# Designing an antibody Fv against a bacterial four helix bundle protein

The target is a bacterial four helix bundle protein: MRTEKSIVYKKAFDFSVRIVNLHKYLSDEKREYTLGKQVLRSGTSIGANIREGLEGQSRKDFVAKLSIALKEAAETEYWLELLNATEILEERIAKSLLTDVKEIIEILNSIIKTTRNSVDSK

The starting antibody Fv, with each chain numbered sequentially: VH: EVQLVQSGAEVKKPGESLKISCKGSGYSFTSYYIGWVRQMPGKGLEWMGYIYPGESDTRYSEKFKVQVTISADKSISTAYLQWSSLKASDTAMYYCARARKGLADIDGFDVWGQGTLVTVSS VL: DIVMTQTPLSLSVTPGQPASISCRSSQSVRFSSRYQLLHWYLQKPGQSPQLLIYEASNRFSGVPDRFSGSGSGTDFTLKISRVEAEDVGVYYCMQSREEPLTFGQGTKVEIK

All structures and changes in binding described here are computed predictions, and none has been measured.

1. If we make heavy-chain Thr30→Asp and Arg59→Asp, do we lose predicted affinity? Yes, it falls sharply. Thr30 has a backbone hydrogen bond to target Lys11, whereas Asp30 only grazes target Glu103. Asp59 gives up a faint contact with target Arg92, and heavy-chain Asp105 loses its salt bridge to that arginine. Added negative charge near an acidic stretch of the target may be to blame, but the two substitutions cannot be judged separately. The starting design remains the parent, the design on which the next variant is built.

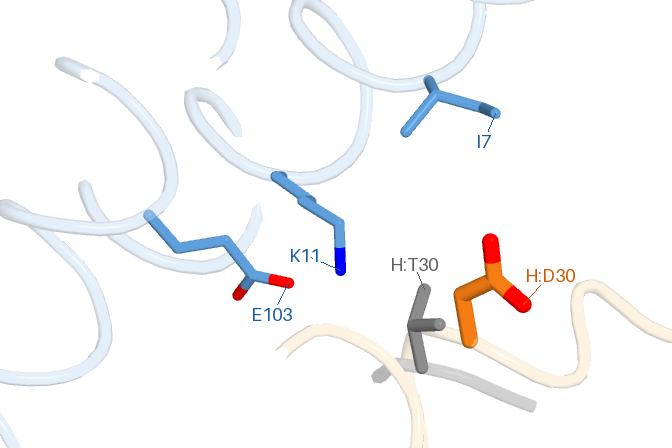
Heavy-chain Thr30→Asp is shown with the old side chain in gray, the new one in orange, and target Ile7, Lys11 and Glu103 in blue. In every panel, a dashed line is a polar contact in that particular model; the text counts only contacts that most of the models share.

2. Is the variant with heavy-chain Ile106→Tyr and light-chain Arg97→His predicted to be the better binder? No, it is predicted to be far worse, so the parent stays. Tyr106 lies against target Arg92 and hydrogen-bonds to it, where isoleucine hardly reaches. His97, however, lacks the arginine's salt bridge to target Glu90 and its backbone hydrogen bond to target Arg92. Heavy-chain hydrogen bonds to target Lys11 also disappear, and those to target Glu103 change partners. New contacts at one position need not improve the whole interface.

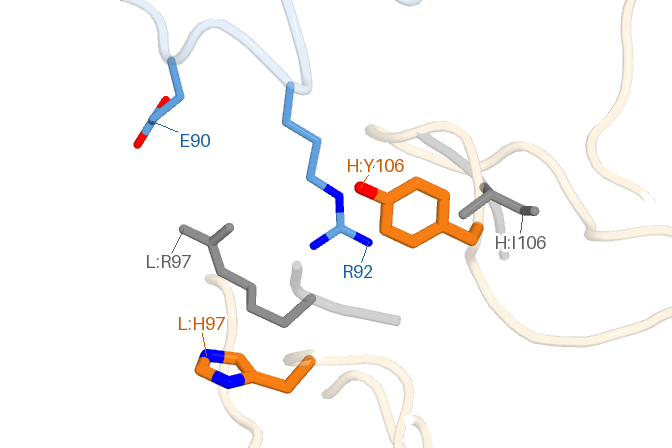
Light-chain Arg97→His and heavy-chain Ile106→Tyr are shown with target Glu90 and Arg92.

3. Does heavy-chain Gly54→Tyr push the predicted affinity up or down? Down, and the parent is kept. Glycine makes only a glancing contact with target Glu103, while the tyrosine rests against that residue without gaining a hydrogen bond. In this parent, the extra contact may be too little to pay for fitting a bulky ring into CDR-H2.

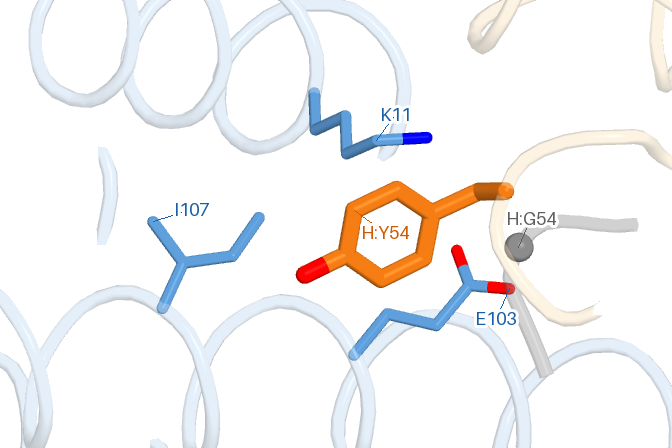
Heavy-chain Gly54→Tyr is shown with target Lys11, Glu103 and Ile107.

4. How does modelled binding shift, if at all, with heavy-chain Ser31→His and light-chain Ser32→His? It shifts far downward. In the parent, heavy-chain Ser31 hydrogen-bonds to target Lys11, and light-chain Ser32 sits against target Tyr25 and Glu29. The variant cannot be placed reliably on the target, so there are no trustworthy new contacts to explain the result. Neither histidine is kept.

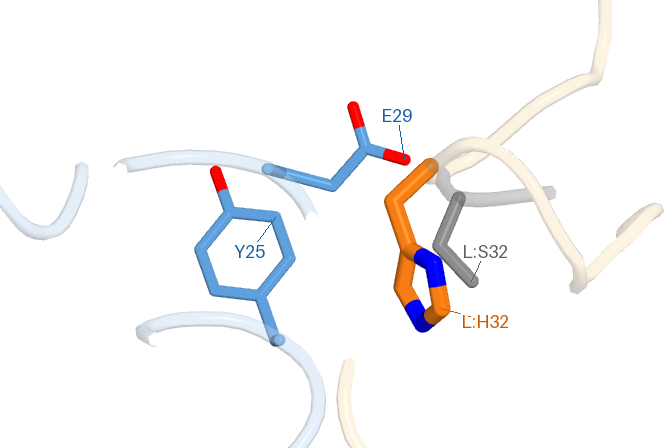
Light-chain Ser32→His is shown with target Tyr25 and Glu29.

5. What change in predicted affinity results from heavy-chain Ile106→Thr and light-chain Glu98→Asp? Predicted affinity falls steeply, and the parent stands. Both original residues brush target Arg92, and neither smaller replacement holds a lasting contact. Elsewhere, heavy-chain Thr30 loses its hydrogen bond to target Lys11, while heavy-chain Tyr52 gains one to target Asp100. Such distant changes suggest that the Fv settles differently, but the contacts do not account for so large a drop.

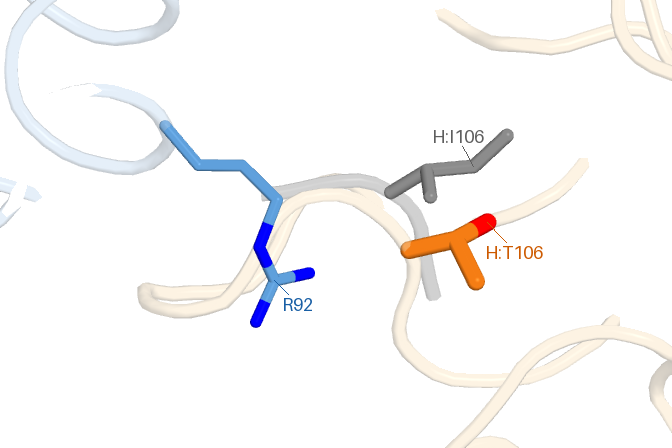
Heavy-chain Ile106→Thr is shown with target Arg92.

6. How are heavy-chain Ser31→Trp and Asp105→Pro expected to change binding to the target? They boost predicted binding, and this variant becomes the parent. Ser31 offers a hydrogen bond to target Lys11, whereas the broad indole of Trp31 spreads across target Lys11, Asp100, Glu103 and Ile104. Pro105 stays against target Ser96 but gives up the aspartate's hydrogen bond to it and the salt bridge to target Arg92. Heavy-chain Ser28 now supplies a hydrogen bond to target Lys11. Surface buried by tryptophan and a CDR-H3 stiffened by proline could both help, though this variant does not separate them.

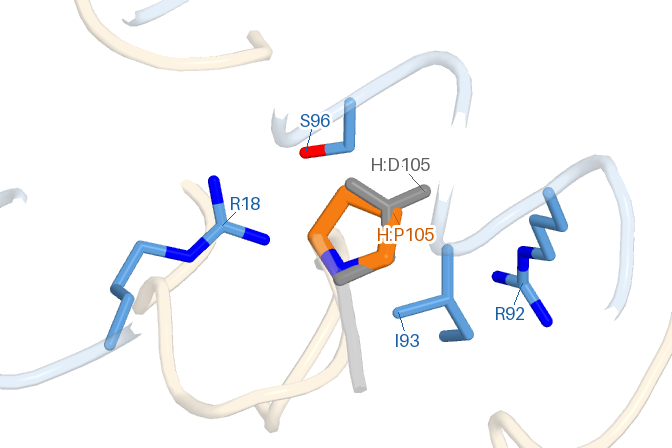
Heavy-chain Asp105→Pro is shown with target Arg18, Arg92, Ile93 and Ser96.

7. If we make heavy-chain Glu55→Gln and light-chain Tyr35→Asn, do we lose affinity? No, predicted affinity is about the same, and the parent is unchanged. Gln55 still leans on target Thr99 but lacks the glutamate's hydrogen bond. Asn35 loses the tyrosine's packing and hydrogen bond with target Asn21. New hydrogen bonds, from heavy-chain Thr30 to target Glu103 and from light-chain Ser33 to target Glu29, may offset these losses.

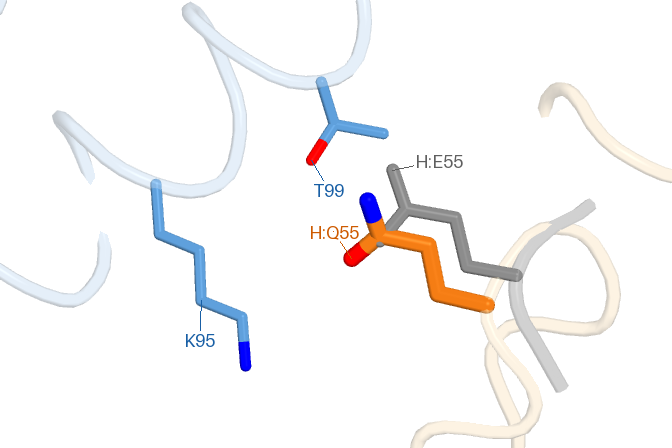
Heavy-chain Glu55→Gln is shown with target Lys95 and Thr99.

8. Is the heavy-chain Trp31→Tyr variant predicted to be the better binder here? No, it is predicted to be worse, so tryptophan stays. Tyrosine keeps the contacts with target Asp100 and Glu103 but loses those with target Lys11 and Ile104. A single aromatic ring seems too small to span this patch as the fused rings of tryptophan do.

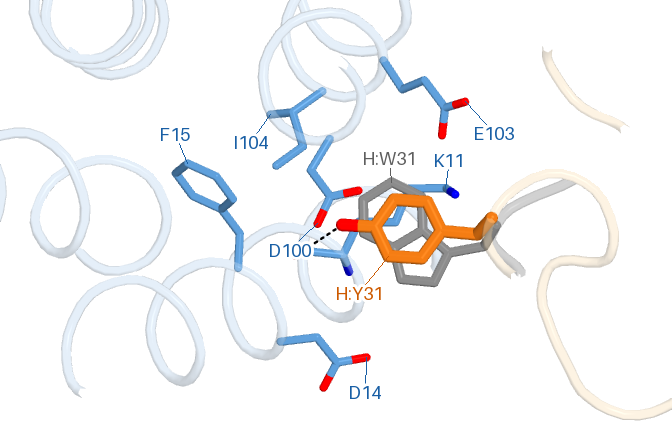
Heavy-chain Trp31→Tyr is shown with target residues including Lys11, Asp100, Glu103 and Ile104.

9. On the parent carrying heavy-chain Trp31 and Pro105, does heavy-chain Gly54→Tyr push predicted affinity up or down? Up, and Tyr54 joins the parent. Glycine has no stable contact here, while tyrosine lies along target Thr99 and Glu103 and hydrogen-bonds to target Glu106. Heavy-chain Thr30 also gains a hydrogen bond to target Glu103. The same substitution is unfavorable in variant 3, so the intervening substitutions probably position the loop where the tyrosine can use both its ring and its hydroxyl.

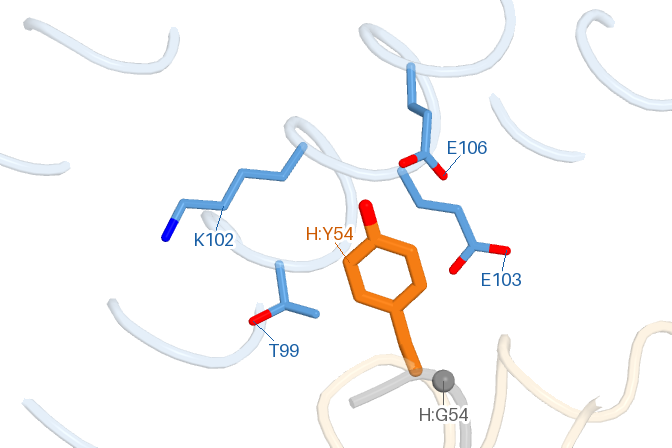
Heavy-chain Gly54→Tyr is shown with target Thr99, Lys102, Glu103 and Glu106.

10. How does predicted binding shift, if at all, with heavy-chain Asp57→Glu? It doesn't shift appreciably, and the parent keeps Asp57. Either acid forms a salt bridge with target Lys95, whose flexible side chain can presumably accommodate the difference in length. Light-chain Tyr35 loses its packing against target Asn21 at no evident cost.

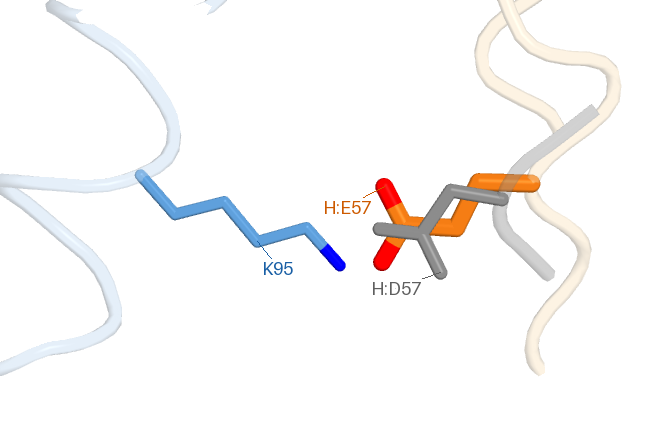
Heavy-chain Asp57→Glu is shown with target Lys95.

11. What happens to predicted affinity with heavy-chain Glu55→Asn? It rises, and Asn55 is carried forward. In this parent Glu55 only skims target Lys95 and Thr99, and asparagine skims Thr99 alone, while light-chain Tyr35 again loses packing against target Asn21. These contacts do not explain the gain. A shorter, neutral side chain may sit more comfortably beside heavy-chain Tyr54 and the target's acidic residues. Neutral glutamine brings no gain in variant 7, but it is longer and comes with a second substitution on a different parent.

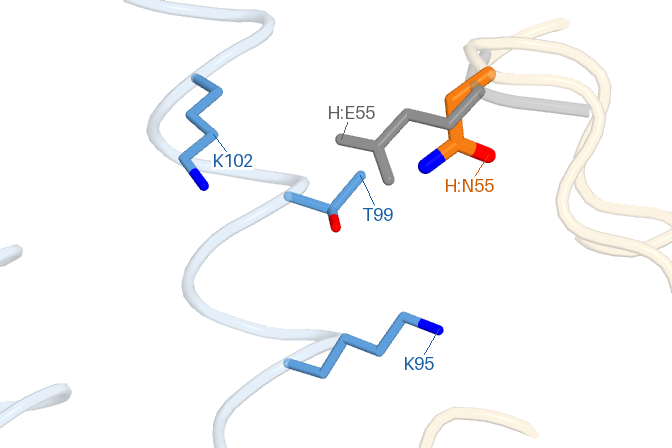
Heavy-chain Glu55→Asn is shown with target Lys95, Thr99 and Lys102.

12. How does heavy-chain Ala104→Gln change binding? It leaves modelled binding much as it is, so Ala104 stays. Alanine lies at the edge of contact with target Arg18 and Ile93, and the longer glutamine settles against Ile93. Heavy-chain Pro105 gains contact with target Arg92, but light-chain Arg34 loses its packing against target Lys24. The gains and losses appear to cancel.

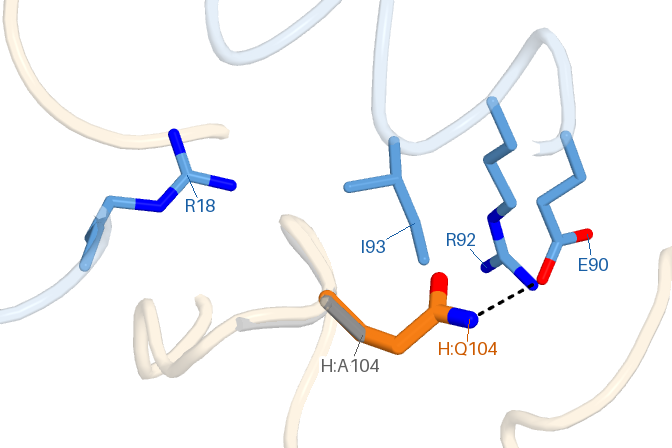
Heavy-chain Ala104→Gln is shown with target Arg18, Glu90, Arg92 and Ile93.

13. If we make heavy-chain Trp31→Tyr and light-chain Arg30→Gln, do we lose affinity? Yes, predicted affinity falls, and neither substitution is kept. Trp31 covers target Lys11, Asp14, Asp100, Glu103 and Ile104, while tyrosine makes only faint contacts in that area. Gln30 loses the arginine's salt bridge to target Glu29. Either loss could matter, although variant 8 suggests that the tyrosine alone is enough to cause a decline.

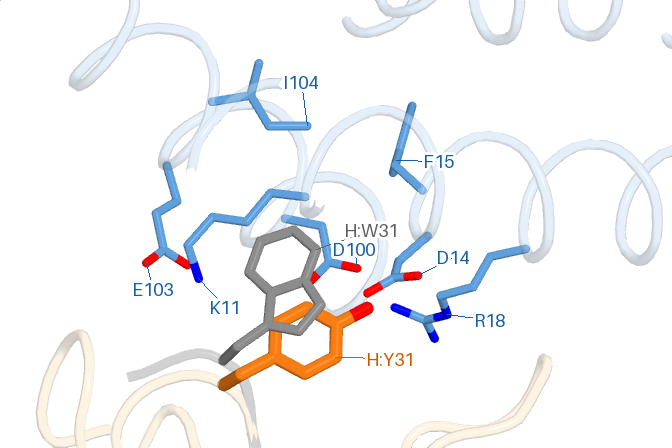
Heavy-chain Trp31→Tyr is shown with target residues including Lys11, Asp14, Arg18 and Asp100.

14. Is heavy-chain Trp31→Tyr alone predicted to make the current parent a better binder? No, the variant is predicted to be worse and is set aside. Of the patch that tryptophan covers, tyrosine holds only target Asp14. Nearby, heavy-chain Thr30 loses its hydrogen bond to target Glu103, and heavy-chain Tyr54 loses its packing against target Glu106. With light-chain Arg30 intact, the decline traces to heavy-chain position 31, where the larger ring may also help seat its neighbors.

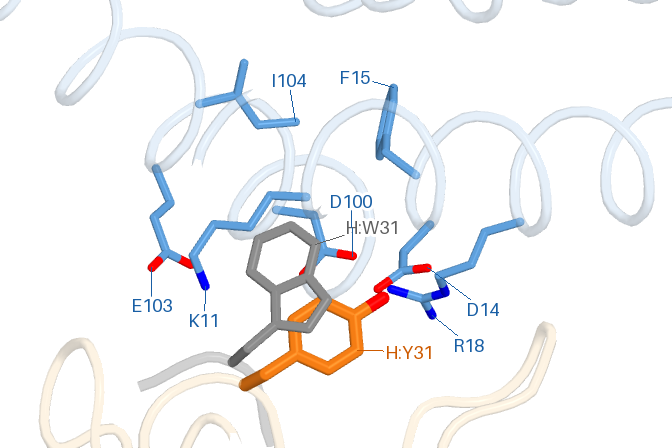
Heavy-chain Trp31→Tyr is shown with target residues including Asp14, Phe15, Glu103 and Ile104.

15. Which way, if either, does heavy-chain Trp31→Lys push predicted affinity? Down, by a wide margin, so Trp31 remains. Lysine forms a salt bridge with target Asp14 but gives up the whole sheet of contact running from target Lys11 to Ile104. Although this patch is rich in charged residues, it seems to reward broad, flat coverage more than an ion pair made by a thin, flexible side chain.

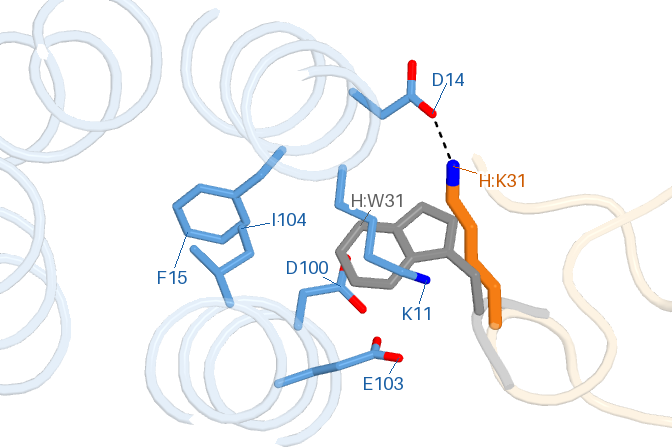
Heavy-chain Trp31→Lys is shown with target residues including Lys11, Asp14, Asp100 and Ile104.

16. How does computed binding shift, if at all, with heavy-chain Tyr54→Met and light-chain Arg34→Lys? It shifts downward, and the parent stands. Methionine preserves the contacts with target Thr99 and Glu103 but loses both the packing and the hydrogen bond at target Glu106. Arg34 lies against target Lys24 and forms a salt bridge with target Asp28, whereas lysine, despite its equal charge, scarcely reaches Asp28. Each substitution removes a polar link to an acidic residue, and either or both may be responsible.

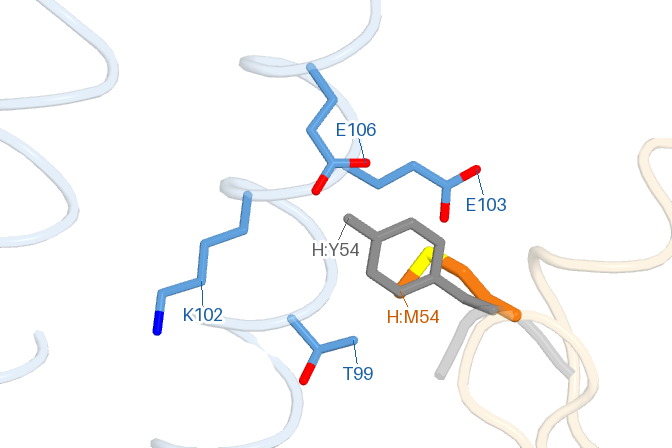
Heavy-chain Tyr54→Met is shown with target Thr99, Lys102, Glu103 and Glu106.

17. What change in predicted affinity follows from heavy-chain Ala104→Lys and Ile106→Pro? Predicted affinity holds roughly steady, and the parent is retained. Where alanine makes only light contact, Lys104 rests on target Ile93 and forms a salt bridge with target Glu90. Neither isoleucine nor proline at position 106 has a lasting target contact. Meanwhile, light-chain Arg97 loses its own salt bridge to target Glu90 and its backbone hydrogen bond to target Arg92, so the variant seems to exchange one ion pair for another.

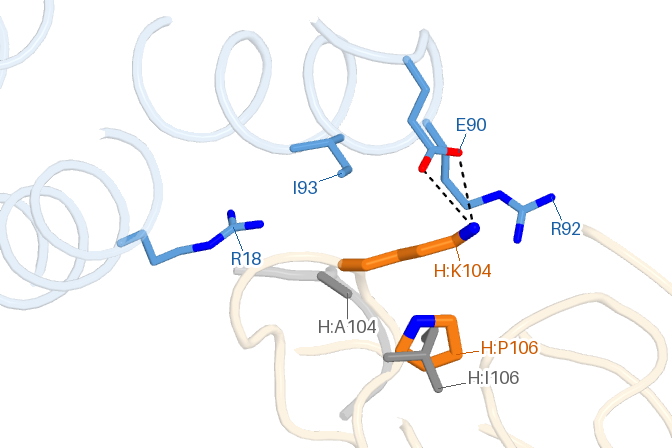
Heavy-chain Ala104→Lys and Ile106→Pro are shown with target Arg18, Glu90, Arg92 and Ile93.

The best design overall is variant 11, which carries heavy-chain Ser31→Trp, Gly54→Tyr, Glu55→Asn and Asp105→Pro with an unchanged light chain. It is predicted to bind far better than the starting design, and its interface is modelled with confidence.

Its sequence is: VH: EVQLVQSGAEVKKPGESLKISCKGSGYSFTWYYIGWVRQMPGKGLEWMGYIYPYNSDTRYSEKFKVQVTISADKSISTAYLQWSSLKASDTAMYYCARARKGLAPIDGFDVWGQGTLVTVSS VL: DIVMTQTPLSLSVTPGQPASISCRSSQSVRFSSRYQLLHWYLQKPGQSPQLLIYEASNRFSGVPDRFSGSGSGTDFTLKISRVEAEDVGVYYCMQSREEPLTFGQGTKVEIK

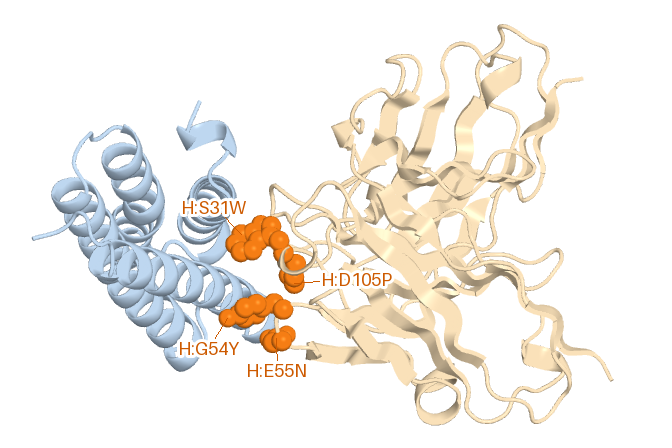
The whole final complex is shown with the target in pale blue, the binder in pale orange, and the side chains that differ from the start as orange spheres.

Against this target, the predictions favor large aromatic side chains laid across the helices. The clearest case is tryptophan at heavy-chain position 31, covering target Lys11, Asp14, Asp100, Glu103 and Ile104. Once heavy-chain Trp31 and Pro105 are present, they also favor tyrosine at heavy-chain 54, reaching target Glu106, with a short, neutral asparagine at 55. Heavy-chain 57 accepts either acid opposite target Lys95, and heavy-chain 104 tolerates longer side chains without evident benefit. The contribution of Pro105 alone is unknown.

The rest of the modelled interface rests on residues kept from the start. Heavy-chain Lys101 pairs with target Asp100, while heavy-chain Leu103 and light-chain Phe31 supply hydrophobic contact with target Tyr25 and Ile93, though none of these is tested by substitution. Light-chain Arg30, Arg34 and Arg97 pair with target Glu29, Asp28 and Glu90, respectively. Every variant that replaces one of these arginines fares worse, but each also carries a second substitution.

The predictions argue against shrinking heavy-chain Trp31 or trading its coverage for a salt bridge. They also disfavor the pair of aspartates at heavy-chain 30 and 59, the pair of histidines at heavy-chain 31 and light-chain 32, and shortening heavy-chain Ile106 and light-chain Glu98 together. Finally, as heavy-chain Gly54→Tyr shows, a substitution disfavored on one parent can be favored on another.